User: What surface does this minibinder cover on its target, a bacterial leucine-binding protein domain-containing protein?

Target sequence: MSNGSNEHGISFAQISWFDRLLNAHANVIEAERHHDIVWNVTRGRGRDIQAICLDEYTCGIGKVLEVREQFPAVNLIYVGGMWNSYTMEAKEYCLGHEIGLFNTGEMTGALYRNDFWAYHKKDEDGNPVYP

Starting binder: HKLSKKGEELIFEIKMIQQTLKGIEIFVEGFMEPHTRRYKKVDDAYENGEISFEEFKKEVDEIFDLMMPAQAVLSDIEDIYEDLRDIKEEIKSQ

Structure prediction before any mutation:
């Protein structure tokens, strides 16, 4: 049983963490929350972002399509905290549509980039690191 | 193309810098790892009704303050890796 979840099934703790992450980021000028789980984000460098906070253990393409139907302007999908991940299929779909798909560990790096959706955490040899 | 002696020396220095950064990266990741476990444990406890929202928020705020600066360091290291790879390619193209 989830304690303190909203009508979208997202815990208030996850929403609070993401809100704090966005508002504490050096490249974020303003992050304003709308619709309970969506943020309009203005950056010092780079295009504006409309981000949604989910809580998906493993975010698949089905959930991505659901988000796009309900929130057509969303271009960044935060799948949840440090233990949350996504499928390669979902990530490939998002890359093809210039939509970011990230967990907490990827958000800091992604928010610095103009082409944020294409961000992959990489090792010293330039190889992608997947959650 | 065959690198000059100077080019070989510069490549070696870049590799030594990469090794130093890898050591820092491993240390920072090791610092973060117990806090990642702590966060998961606290989140599970809250979802199961075992702790109050106030207890949960206090723990999460503390973990956030420790982890976000560490994440920023990892992001900086990644940027440096990218720059070093670009410099290496420039040296090799000469």
């Amino acid at each position: 049983m989830s304690n303190g979840s909203n009508e979208h099934g997202i815990s208030f703790a996850q929403i609070s963490w993401f809100d704090r992450l966005l508002n504490a980021h050096a490249n974020v000028i303003e992050a304003e929350r709308h619709h309970d789980i969506v943020w309009n984000v203005t950056r010092g460098r780079g295009r504006d972002i409309q981000a949604i906070c989910l809580d998906e253990y493993t975010c698949g393409i089905g959930k991505v399509l659901e988000v796009r139907e309900q929130f057509p302007a969303v271009n960044l999908i935060y799948v949840g905290g440090m233990w949350n991940s996504y499928t390669m299929e979902a990530k490939e779909y998002c890359l093809g549509h210039e939509i970011g798909l990230f967990n907490t560990g990827e958000m800091t790096g992604a928010l610095y980039r103009n082409d944020f959706w294409a961000y992959h955490k990489k090792d010293e040899d330039g190889n992608p690191v997947y959650p | 193309h065959k690198l000059s002696k100077k080019g070989e020396e510069l490549i070696f220095e870049i590799k030594m810098i990469q090794q130093t950064l890898k050591g820092i990266e491993i240390f920072v990741e090791g610092f973060m790892e117990p806090h990642t476990r702590r966060y998961k444990k606290v989140d599970d406890a809250y979802e199961n009704g075992e702790i109050s929202f106030e207890e949960f928020k206090k723990e999460v705020d503390e973990i956030f303050d420790l982890m976000m600066p560490a994440q920023a360091v990892l992001s900086d290291i990644e940027d440096i890796y990218e720059d070093l790879r670009d410099i290496k390619e420039e040296i090799k193209s000469q």

Reply: Two binder helices lie across a largely hydrophobic patch that includes the target's Ala13, Trp17, Leu21, Met82 and Trp83, with Arg20 alongside. They also reach target loops carrying Arg113 and the charged stretch around Lys121 and Glu124. All structures and binding outcomes here come from computer prediction rather than measurement. Each design is compared with the template, meaning the best design so far.

User: What does Asp65Trp do in the binder's second helix?

Reply: It is expected to hurt. Asp65 forms a salt bridge with the target's Arg20, and with tryptophan there the binder cannot be placed reliably. Losing the charge pair, adding bulk, or both may be responsible. The starting design remains the template.

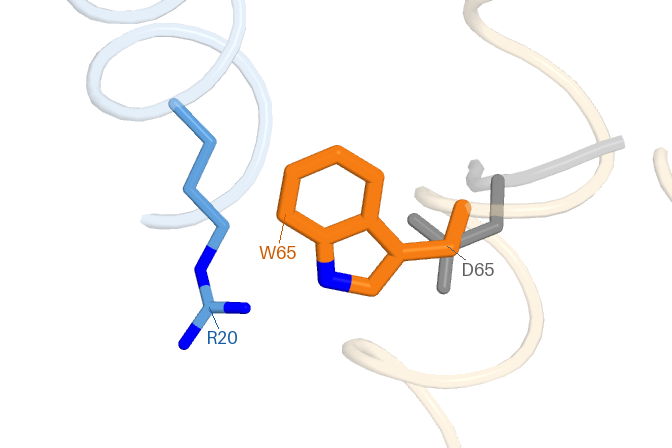
Asp65Trp beside target Arg20, with the old side chain in gray, the new one in orange and the target in blue. Each close-up shows one of several predicted models, with close polar atoms joined by dashes; the text goes by what most predictions agree on, which may be fewer bonds.

User: And Tyr46Phe, in the first helix?

Reply: Computed binding stays about level. Tyr46 rests against the target's Asn3, while phenylalanine hydrogen bonds to that residue through its backbone and lies against target Gly4 and Phe12. The hydroxyl seems dispensable, but the template keeps tyrosine.

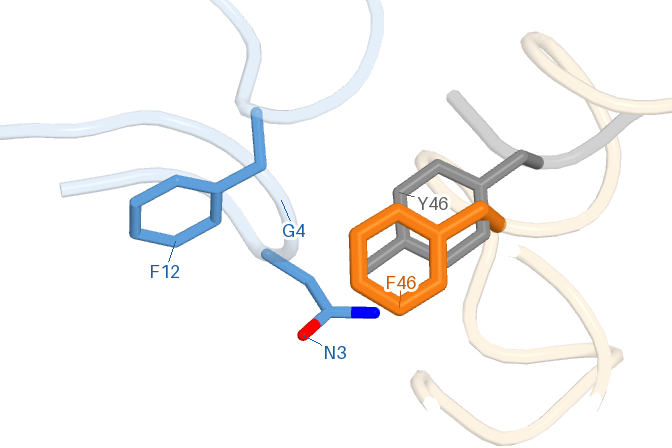
Tyr46Phe with target Asn3, Gly4 and Phe12.

User: How does Ile51Thr fare?

Reply: The calculation has no real preference, so the change is not kept. Position 51 lies in the binder's loop, where neither residue keeps in touch with the target. Elsewhere, binder Arg85 loses a hydrogen bond to the backbone of target Glu124, at no apparent cost.

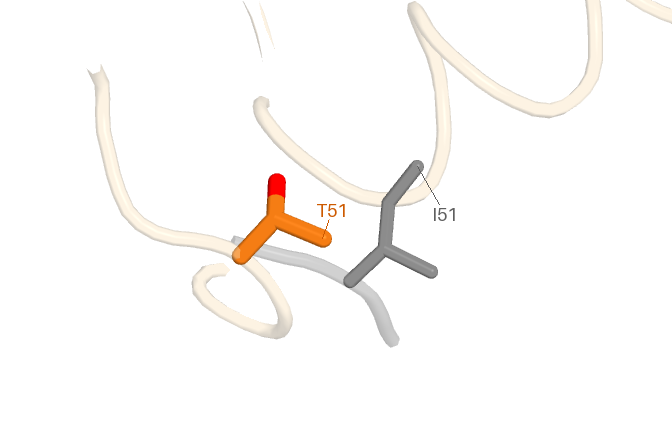
Ile51Thr, with no target residue near enough to draw.

User: What about Ile51Glu at the same spot?

Reply: This design is predicted to bind about as well as the template. The glutamate's backbone hydrogen bonds to target Asn3, and binder Glu29 gains a salt bridge with target Lys121. Added contacts do not always improve a prediction, and isoleucine stays.

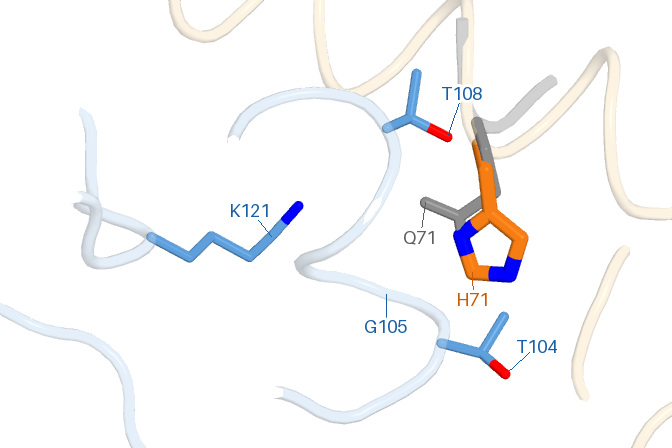
Wait.

Wait is not a contact; the design comparison continues from the same template.

User: What happens with Gln71His?

Reply: It is expected to make little difference. Gln71, in the second helix, only grazes target Gly105 and Thr108, and histidine settles against target Thr104 instead. This looks like an even trade, so the template stands.

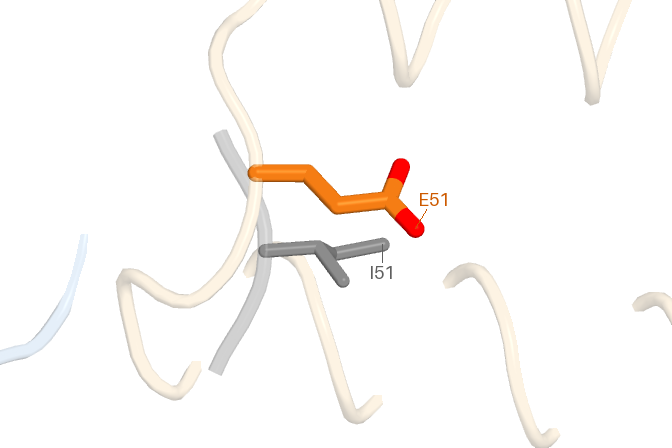
Ile51Glu, with no target residue near enough to draw.

User: Does shortening an acid, with Glu78Asp, matter?

Reply: Computed binding barely moves. Glu78, in the second helix, hydrogen bonds to target Tyr119 and the backbone of Lys122, and leans on Tyr119 and Lys121. Aspartate retains only the hydrogen bond to Tyr119, while binder Asp61 draws against target Arg20. The longer reach appears optional, though glutamate remains.

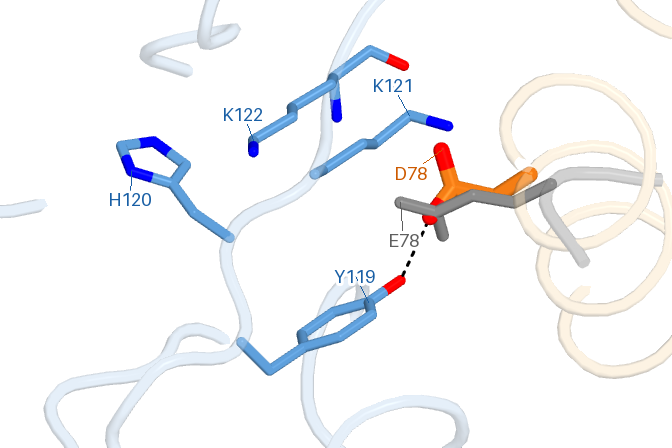
Glu78Asp with target Tyr119, His120, Lys121 and Lys122.

User: What is the outcome of Phe64Leu?

Reply: The design is predicted to bind worse. From the second helix, Phe64 nestles among target Trp17, Arg20, Leu21 and Ala24, and the leucine version yields no dependable arrangement of the complex. Leucine is also hydrophobic, so the ring's size or flat shape probably matters. Phenylalanine stays.

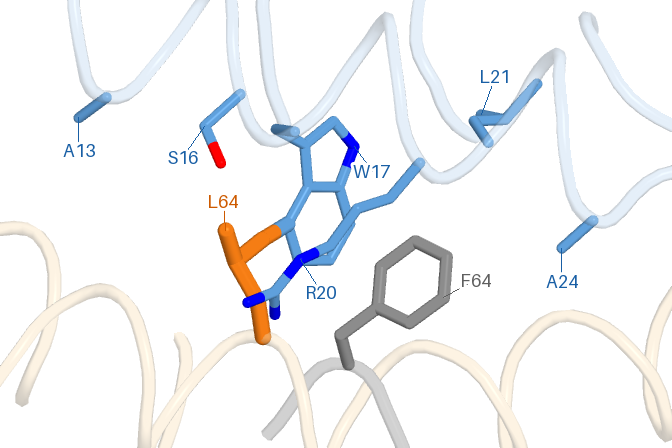
Phe64Leu among target Trp17, Arg20, Leu21 and Ala24.

User: And Tyr39Phe?

Reply: Computed binding goes up, and this design becomes the template. Tyr39, in the first helix, lies against target Trp17, Met82 and Trp83; phenylalanine keeps these neighbors and adds Ala13. A hydroxyl is costly to bury without a partner, so its removal plausibly suits this nonpolar patch. Elsewhere, binder Asp61 presses against target Arg20, and binder Asp79 gains a salt bridge with target Arg113.

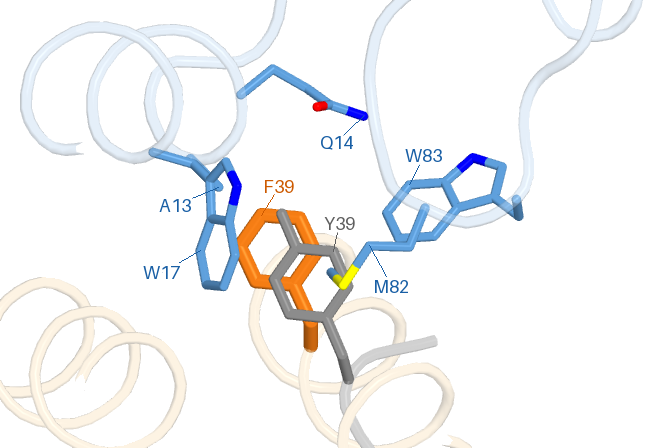
Tyr39Phe with target Ala13, Gln14, Trp17, Met82 and Trp83.

User: What does Phe64Glu do to this template?

Reply: It is strongly disfavored by the calculation and is dropped. The ring that meets target Trp17, Arg20, Leu21 and Ala24 is gone, and the binder's placement becomes uncertain. Glutamate could in principle pair with that arginine, but burying a charge among hydrophobic residues probably costs much more.

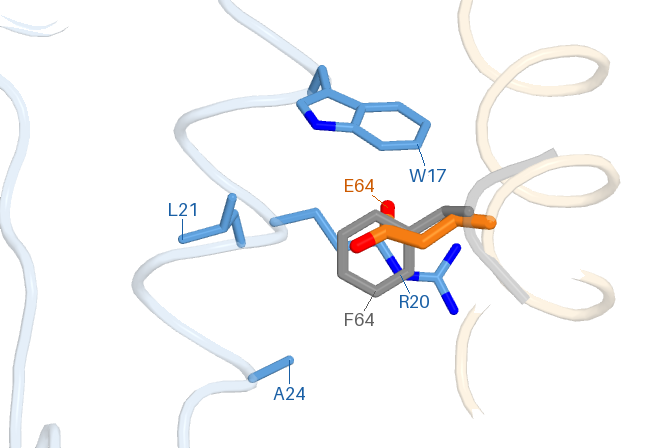
Phe64Glu laid onto the earlier design's pose, with target Trp17, Arg20, Leu21 and Ala24.

User: How does Asp65Trp behave with binder Phe39 in place?

Reply: Computed binding goes down sharply. Once again the acid that pairs with target Arg20 is removed, and no trustworthy pose emerges. The change at binder position 39 evidently does not compensate, so Asp65 stays.

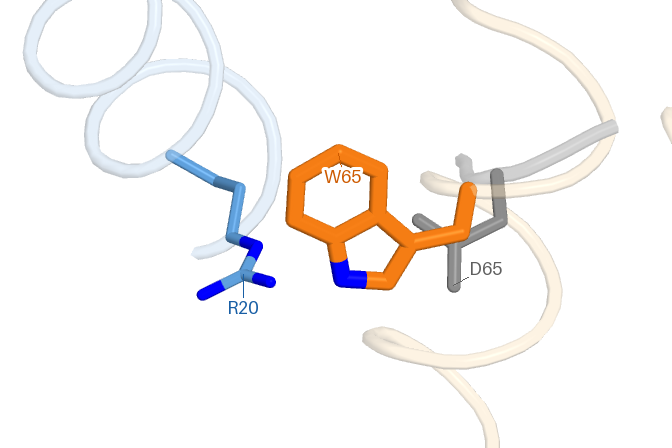
Asp65Trp next to target Arg20.

User: What about Tyr46Met?

Reply: It is neither favored nor disfavored by the calculation. In this template Tyr46 contacts target Asn3, Gly4 and Phe12, whereas methionine just brushes Asn3 and Gly4. Binder Asp43 meanwhile comes to rest on target Trp83. A ring seems unnecessary here, but the template is unchanged.

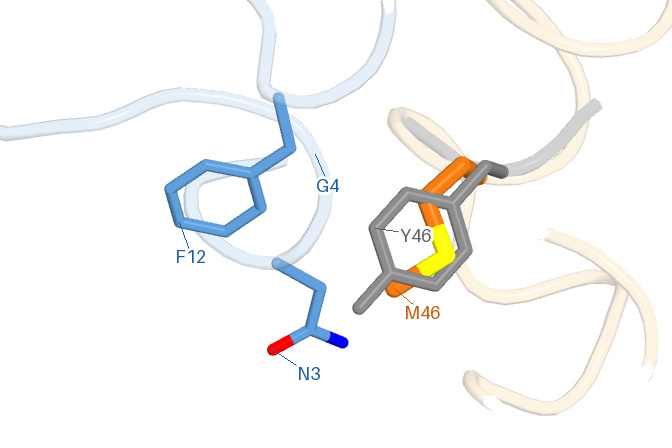
Tyr46Met with target Asn3, Gly4 and Phe12.

User: How does Phe64Arg turn out?

Reply: It is predicted to bind far worse and is set aside. With arginine replacing the ring against target Trp17, Arg20, Leu21 and Ala24, the prediction cannot settle on a complex. A positive charge likely suits neither the nonpolar surface nor the target's own arginine.

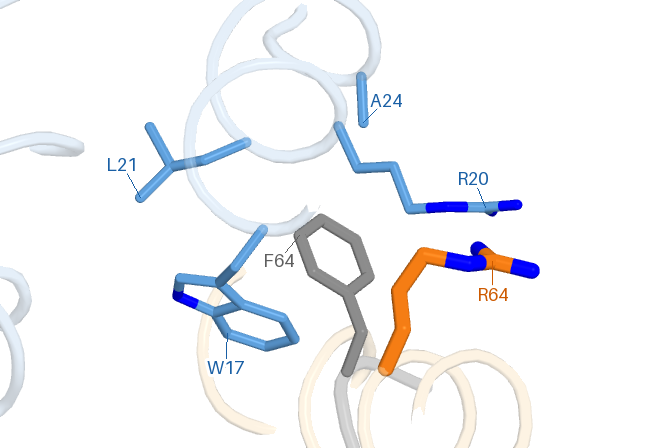
Phe64Arg with target Trp17, Arg20, Leu21 and Ala24.

User: And next door, Ile63Ser?

Reply: That is expected to hurt, so isoleucine stays. Ile63 sits against target Trp17, which the small, polar serine hardly reaches, and binder Asp61 loses its close fit with target Arg20. The likely cost is poorer hydrophobic coverage of the tryptophan.

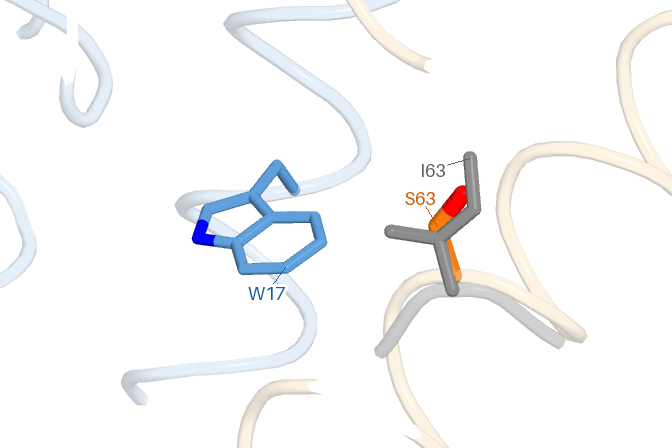
Ile63Ser beside target Trp17.

User: What comes of Val60Phe?

Reply: The design is predicted to bind far better and becomes the template. Val60, in the second helix, scarcely meets target Trp17, but phenylalanine lies against both Ser16 and Trp17. The larger side chain probably fills space that valine leaves empty. That apparently outweighs the packing lost between binder Tyr46, Asp61 and Phe64 and target Gly4, Arg20 and Ala24, respectively.

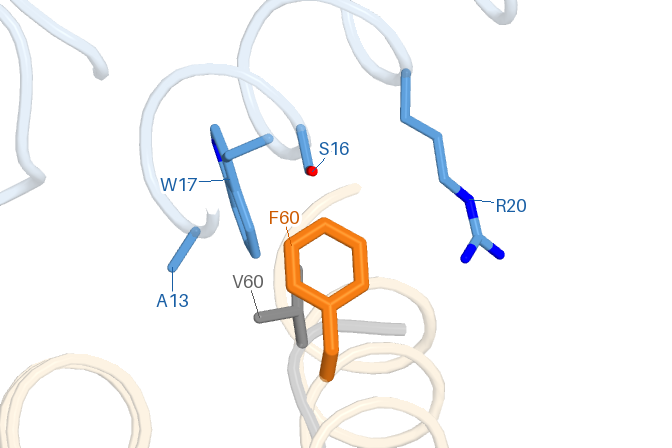
Val60Phe with target Ala13, Ser16, Trp17 and Arg20.

User: What does the charge reversal Lys92Glu do?

Reply: Computed binding is essentially unchanged. Position 92 is near the end of the second helix, where neither side chain makes lasting contact with the target, which presumably explains the indifference. Lysine stays.

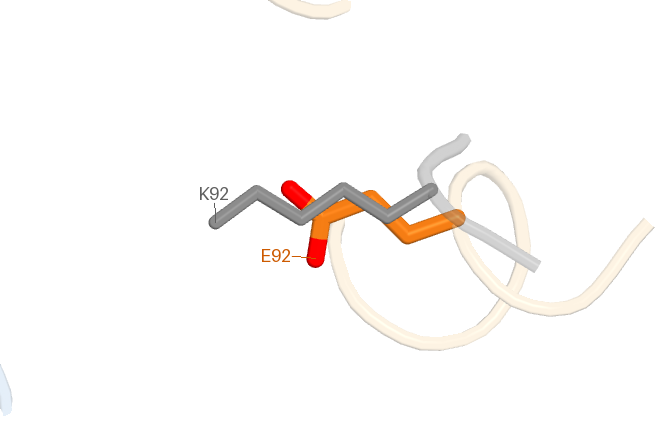
Lys92Glu, with no target residue close enough to show.

User: And Tyr46Arg?

Reply: It is disfavored by the calculation and not kept. Tyr46 now rests on target Phe12, while arginine finds no stable partner. Elsewhere, binder Tyr81 gains contact with target Asp123, and binder Glu25 comes near the like-charged target Glu124. Since phenylalanine and methionine are tolerated in earlier templates, position 46 seems to prefer an uncharged, largely hydrophobic residue.

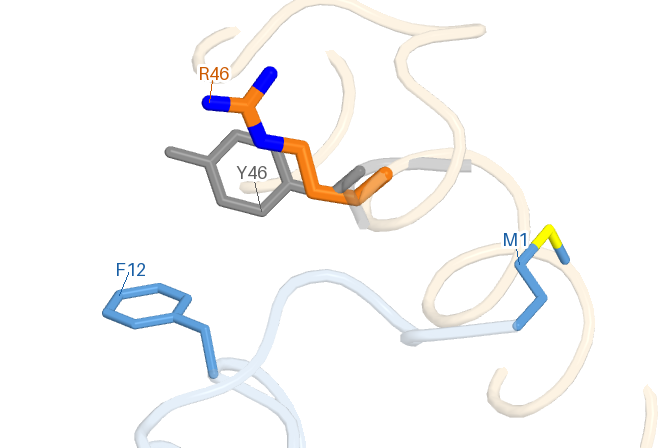
Tyr46Arg with target Met1 and Phe12.

User: How does Ser75Asp fare?

Reply: It is expected to help, and this design becomes the template. Ser75, in the second helix, touches target Thr108. Aspartate keeps that contact and hydrogen bonds to Thr108 and the backbone of target Gly109, so its carboxylate probably reaches donors that serine cannot. Binder Glu47 and Gln71 also gain hydrogen bonds to the backbones of target Ser5 and Gly105, respectively, and binder Met68 meets target Trp17.

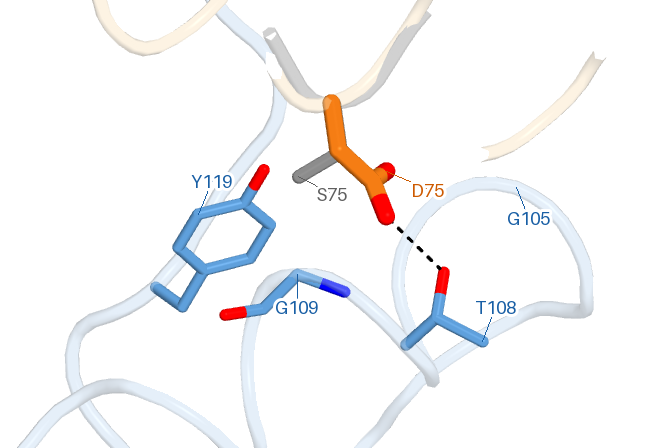
Ser75Asp with target Gly105, Thr108, Gly109 and Tyr119.

User: What about Arg37Phe?

Reply: Predicted binding holds steady, so arginine remains. Neither residue at this first-helix position engages the target consistently. An added ring seems to offer little without a surface to lie against.

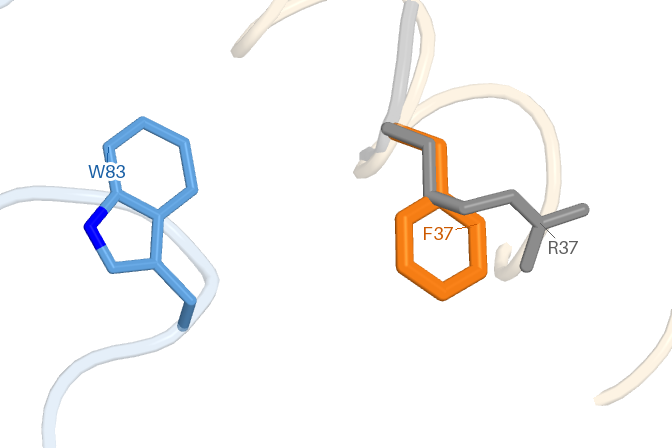
Arg37Phe with target Trp83.

User: Which design is best overall?

Reply: The one combining Tyr39Phe, Val60Phe and Ser75Asp. It is predicted to bind far better than the start, and its interface is modelled with confidence.

Its sequence: HKLSKKGEELIFEIKMIQQTLKGIEIFVEGFMEPHTRRFKKVDDAYENGEISFEEFKKEFDEIFDLMMPAQAVLDDIEDIYEDLRDIKEEIKSQ

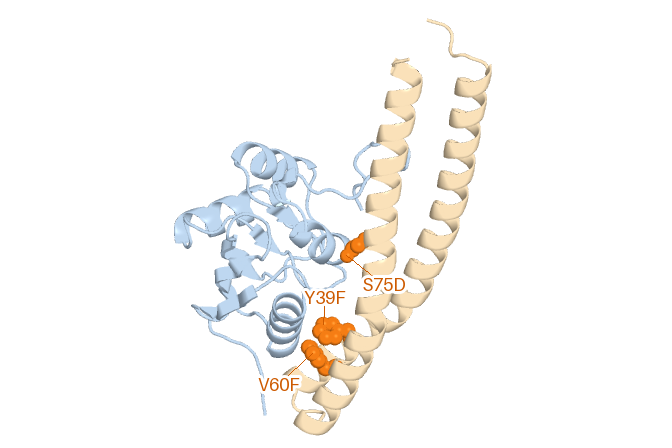
The whole final complex, with the target in pale blue, the binder in pale orange and the side chains that differ from the start as orange spheres.

User: So what does this target want from a binder?

Reply: The predictions chiefly favor hydrophobic coverage of target Trp17 and its surroundings, using phenylalanine at binder positions 39, 60 and 64 and isoleucine at 63. Around that core they favor binder Asp65 opposite target Arg20, and binder Asp75 hydrogen bonding to target Thr108 and Gly109. Binder position 46 accepts tyrosine, phenylalanine or methionine.

On the binder, they disfavor leucine and especially either charge at 64, serine at 63, tryptophan at 65 and arginine at 46. The changes tried at 37, 51, 71, 78 and 92 leave computed binding much the same.